User: What chemical problem does this site on a bZIP transcription factor from Prochlorococcus marinus pose for a nanobody?

Target: MKESVVEINEELSCVGQSLRAVAANLSDIKSNIKPGNWRAFLKSGAINCSERFAIDLVSAYTNWLGGSDIDDNMLASLTPRSLALMGSKGVTDKERQKVFEAVENGERMTEATVRTLVKGKKKKANKVSQKSESEKIKSLKEKIETYKKVINNLQDENKKLSKLLSNREKIDSLV

Starting nanobody: DVQLQASGGGSVQAGGSLRLSCVASQNISRLHEIGWYRQVPGSQRERVALIWHGKIEYAGSVEGRFTISRDNAKNSIYLQMNNLKPEDSAVYYCRALLRRLYWGQGTQVTVSS

Advisor: The binder must accommodate opposite charges, the target's Arg20 and Asp69, while covering a helical surface around Ala24 and Tyr61 and exposed loop backbone at Gly66 and Gly67. All structures and binding outcomes here are computed, with none measured. Numbering is sequential along each chain, without an antibody scheme, and each step starts from the parent, the best design so far.

User: What do Leu97→Trp and Arg100→Val do in the binder's CDR3?

Advisor: The ranking is about level, so the parent stays. Trp97 keeps leucine's contact with target Arg20 and adds Ala21, while Val100 meets target Gln17 as arginine does. Other contacts come and go, perhaps cancelling out.

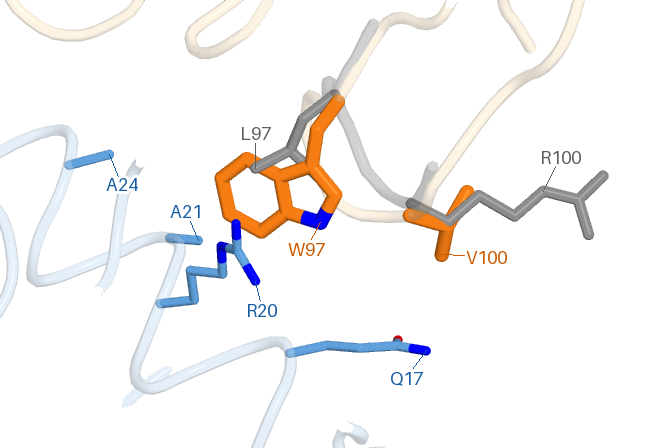
Leu97→Trp and Arg100→Val near target Gln17, Arg20 and Ala21, with old side chains overlaid in gray, new ones orange and target residues blue. The close-ups each come from a single predicted structure, whose polar contacts are dashed; a bond that most other predictions lack is treated as absent in the text.

User: What about Glu33→Tyr, Leu50→His and His53→Trp?

Advisor: They rank worse, with no reliable pose. In the parent, Glu33 forms a salt bridge with target Arg20 and hydrogen bonds with Tyr61 and the Gly67 backbone. Leu50 touches target Gly67, and His53 meets target Ser27 and Thr62. Lost charge or added bulk could be responsible.

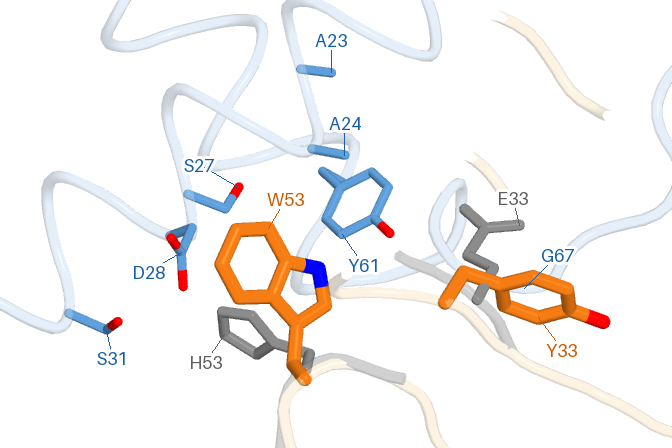
His53→Trp and Glu33→Tyr on the parent's pose, near target Ser27, Tyr61 and Gly67.

User: And Arg95→His with Arg100→Ser?

Advisor: That is a predicted loss, and the binder's placement becomes uncertain. The parent's Arg95 pairs with target Asp69, and Arg100 rests against target Gln17. Shorter side chains may reach neither, though this step cannot separate their effects.

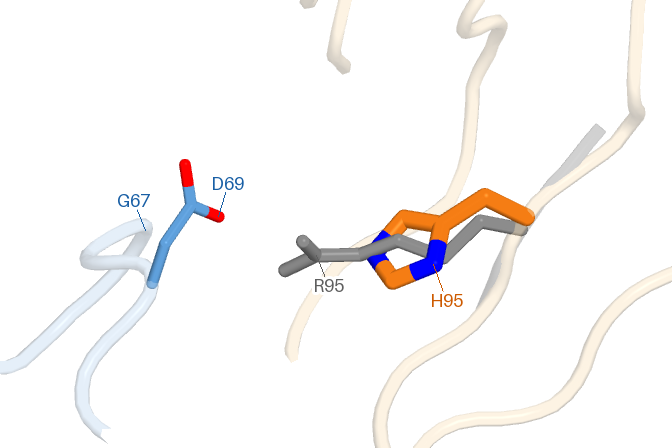
Arg95→His on the parent's pose, near target Gly67 and Asp69.

User: How does Trp52→Arg fare in CDR2?

Advisor: It is predicted to diminish binding. Tryptophan covers target Tyr61 and Gly66, whereas arginine yields no dependable pose. A charged group probably suits this ring and backbone poorly, since burying it means shedding water.

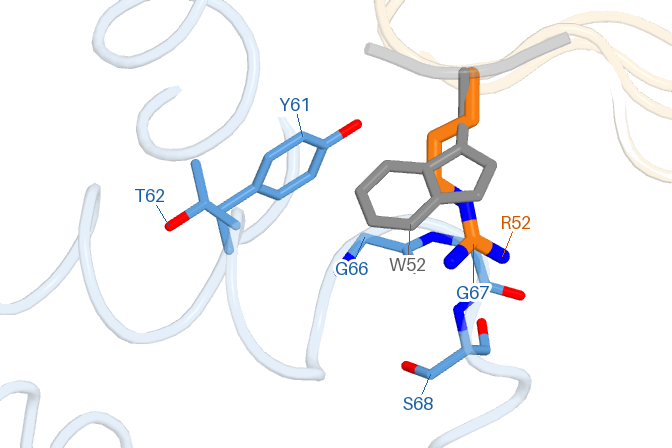
Trp52→Arg on the parent's pose, near target Tyr61 and Gly66.

User: What follows from His53→Asn and Leu97→Ser?

Advisor: The pair ranks worse. Smaller polar residues may give up the packing of His53 against target Ser27 and Thr62, and of Leu97 against target Arg20, but the new contacts are too uncertain to read.

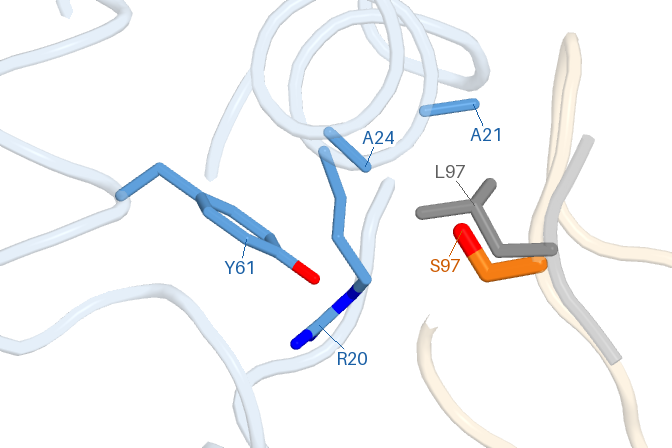
Leu97→Ser near target Arg20, Ala21 and Ala24.

User: And Leu97→Asn alone?

Advisor: It brings a predicted loss, again without a trustworthy pose. Asparagine is near leucine in size but polar, which suggests that this position favors nonpolar contact with target Arg20, perhaps along its hydrocarbon stem.

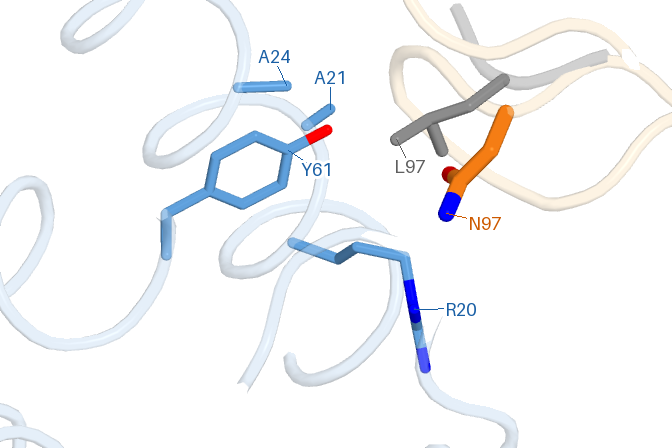
Leu97→Asn on the parent's pose, near target Arg20 and Ala21.

User: What does Arg100→Phe do?

Advisor: It ranks better and becomes the parent. Where arginine meets only target Gln17, phenylalanine spans Gly16, Gln17 and Ser18, so a flat ring seems to fit this loop. Binder Arg99 gains a hydrogen bond to the target's Gly16 backbone, although Glu33 loses its salt bridge.

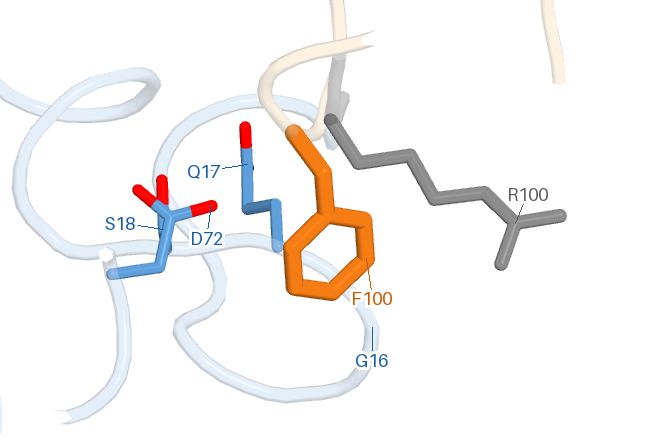
Arg100→Phe near target Gly16, Gln17, Ser18 and Asp72.

User: How about Leu50→Gly with Leu101→Ile?

Advisor: The predicted loss is large, and no clear pose emerges. The parent's Leu50 touches target Gly67, while Leu101 lies against target Arg20 and bonds through its backbone to target Asp72. Glycine removes a side chain and isoleucine branches nearer the backbone; either might unsettle the fit.

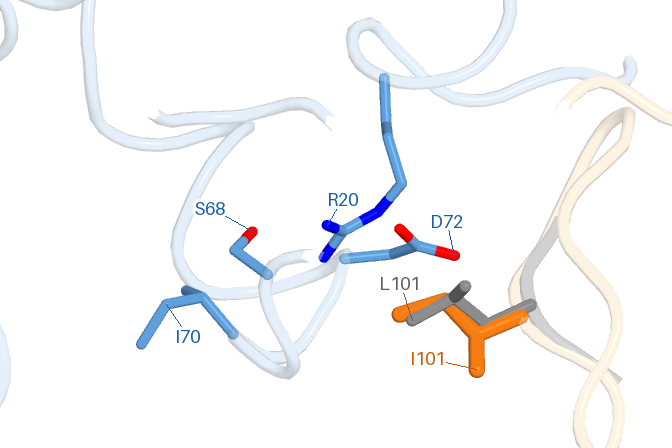
Leu101→Ile on the parent's pose, near target Arg20 and Asp72.

User: What comes of Ile28→Val and His53→Phe?

Advisor: They give a predicted gain, and both carry forward. Phe53 keeps histidine's contact with target Ser27 and recovers Thr62, while the binder's Glu33 salt bridge returns. Neither residue at position 28 contacts the target steadily, so the less polar ring is the likelier cause, though it is not tested alone.

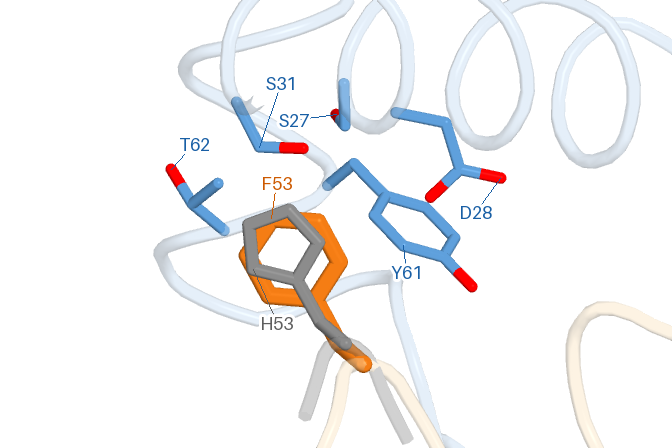
His53→Phe near target Ser27, Tyr61 and Thr62.

User: And Trp52→Met?

Advisor: This is predicted to boost binding and joins the parent. Methionine retains contact with target Tyr61 and Gly66 but releases Gly67. Neighboring Phe53 now reaches target Ala24 and Asp28, though Glu33 again loses its salt bridge. A flexible nonpolar chain may cover the patch while letting that ring settle.

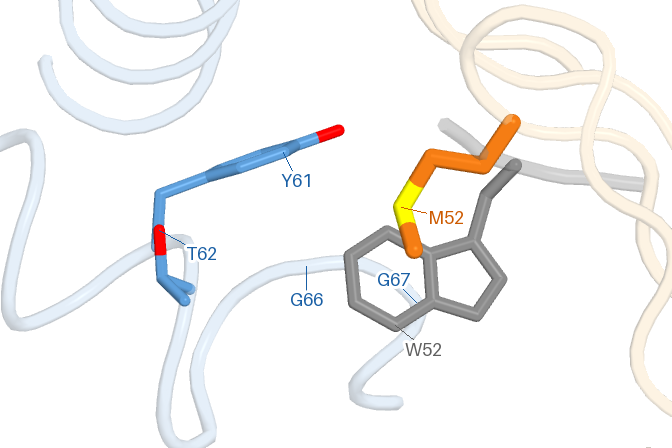
Trp52→Met near target Tyr61, Gly66 and Gly67.

User: What happens with Leu98→Tyr?

Advisor: The ranking is essentially unchanged, and the parent keeps leucine. Both side chains only graze target Ala21, which may explain the indifference.

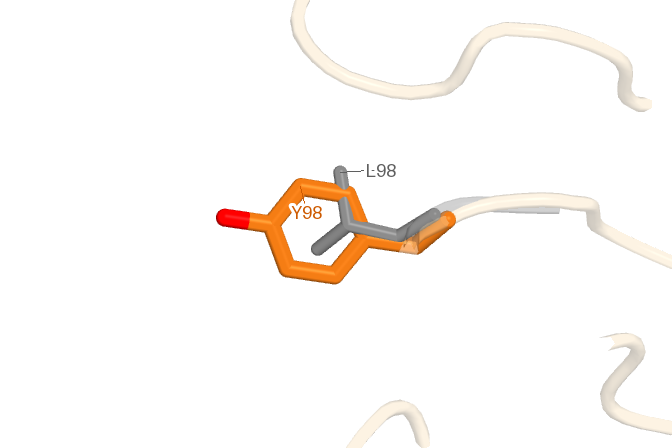
Leu98→Tyr, with no target residue close enough to draw.

User: What about His32→Ser, Leu98→Trp and Arg99→Thr?

Advisor: Together they rank far worse and cannot be placed reliably. The parent's His32 touches target Ala24 and hydrogen-bonds to Asn25; Arg99 lies along target Gln17, its backbone bonding to Ser18. Shortening these two plausibly matters more than enlarging the peripheral Leu98, but no substitution is isolated.

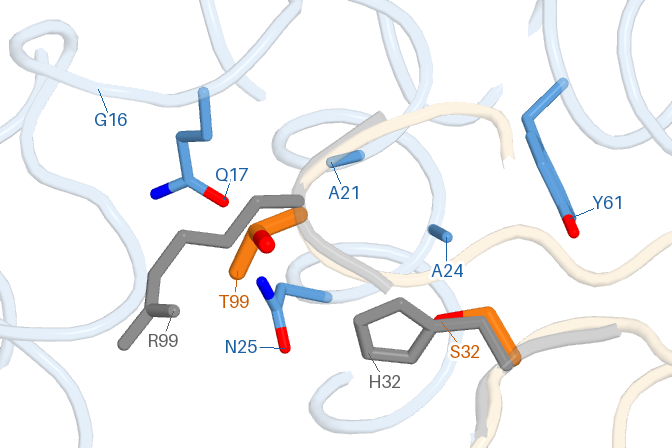
Arg99→Thr and His32→Ser on the parent's pose, near target Gln17, Ala24 and Asn25.

User: How does Arg95→Ile fare?

Advisor: It is predicted to diminish binding greatly, leaving no credible pose. Despite sitting near the like charge of target Arg20, Arg95 hydrogen-bonds to the target's Ser68 backbone. Isoleucine's side chain cannot, so long polar reach appears to matter.

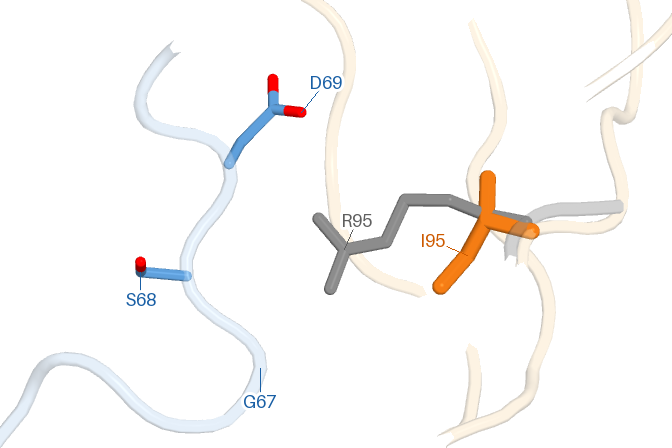
Arg95→Ile on the parent's pose, near target Ser68 and Asp69.

User: And Leu50→Met?

Advisor: That ranks worse. Leucine by now only brushes target Gly67, and methionine makes no lasting contact. Binder Phe53 also loses target Ser27, hinting at an indirect effect, but the contacts explain little.

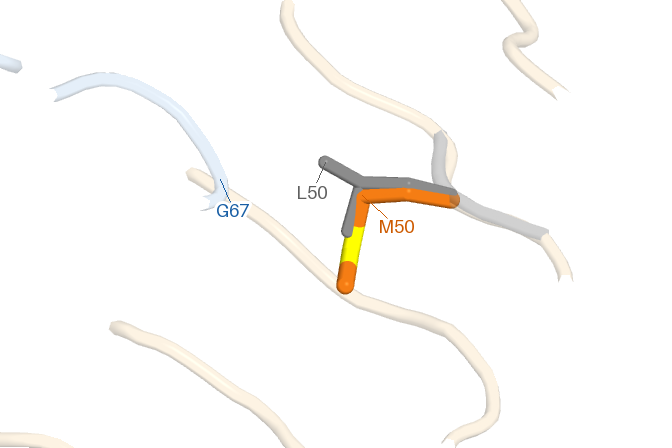
Leu50→Met near target Gly67.

User: What do His32→Val and Arg99→Tyr do?

Advisor: They produce a large predicted loss, with the pose unresolved. Valine cannot reproduce histidine's hydrogen bond to target Asn25, and tyrosine may disturb the fit that arginine has along target Gln17 and Ser18. Either could be responsible.

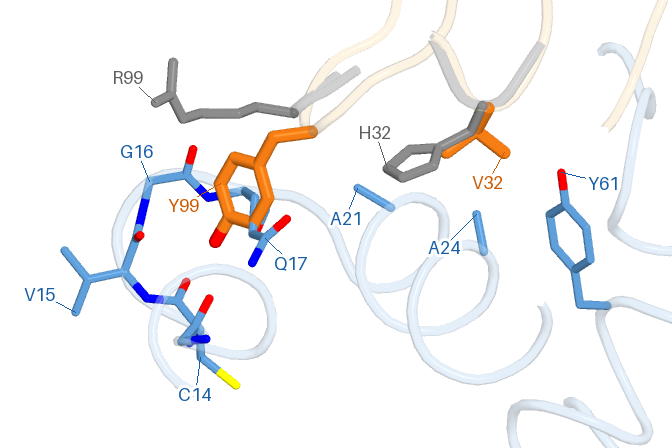
Arg99→Tyr and His32→Val on the parent's pose, near target Gly16, Gln17 and Ala24.

User: What about Arg30→Ser, Leu98→Tyr and Leu101→Gln?

Advisor: The combination ranks better, and all three are kept. Gln101 preserves leucine's packing against target Arg20 and backbone bond to Asp72, then adds hydrogen bonds to Arg20 and the backbones of Asp69 and Ile70. An amide can both donate and accept, which suits such partners. Binder Arg45 gains a salt bridge to target Asp69, while His32 loses target Asn25. Position 30 has no steady contact before or after, and Tyr98, earlier neutral alone, only skims target Ala21. Glutamine is therefore the probable contributor, though unproven.

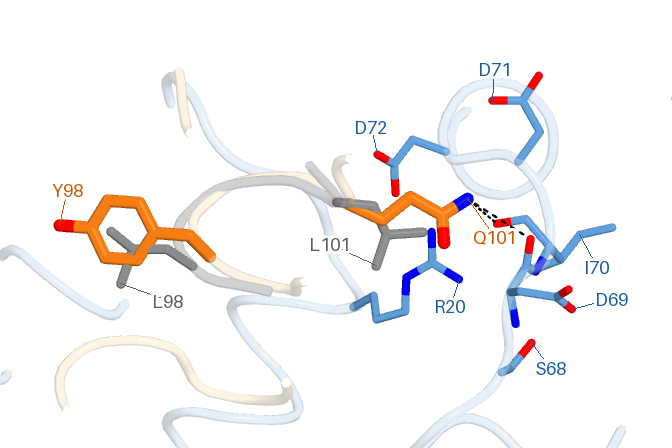
Leu101→Gln and Leu98→Tyr, with target Arg20, Asp69, Ile70 and Asp72.

User: Which design ranks best overall?

Advisor: This latest parent, which ranks far better than the start and has a confidently predicted interface. It carries Ile28→Val, Arg30→Ser, Trp52→Met, His53→Phe, Leu98→Tyr, Arg100→Phe and Leu101→Gln.

Its sequence: DVQLQASGGGSVQAGGSLRLSCVASQNVSSLHEIGWYRQVPGSQRERVALIMFGKIEYAGSVEGRFTISRDNAKNSIYLQMNNLKPEDSAVYYCRALYRFQYWGQGTQVTVSS

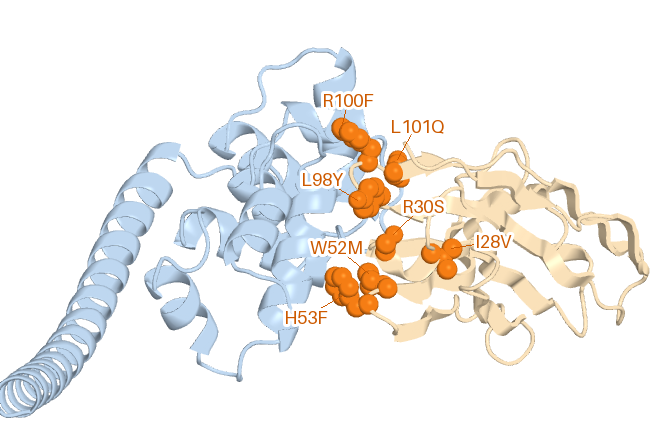
The final complex, with the target pale blue, the binder pale orange and side chains that differ from the start as orange spheres.

User: So what does this target want from a binder?

Advisor: The predictions favor nonpolar packing at several binder positions: flexible Met52 against target Tyr61 and Gly66, Phe53 against the helical surface, Leu97 against target Arg20, and aromatic Phe100 across the target's Gly16 to Ser18 loop.

Along the target's Gly66 to Asp72 loop, they favor polar partners, often for backbone atoms. The binder supplies Glu33, Arg95 and Gln101, supported by framework Tyr37, Arg45 and Arg47.

They disfavor arginine at 52, small polar residues at 97, and replacing Arg95 or Leu50. Keeping His32 and Arg99 also looks prudent, although those two are only ever changed together.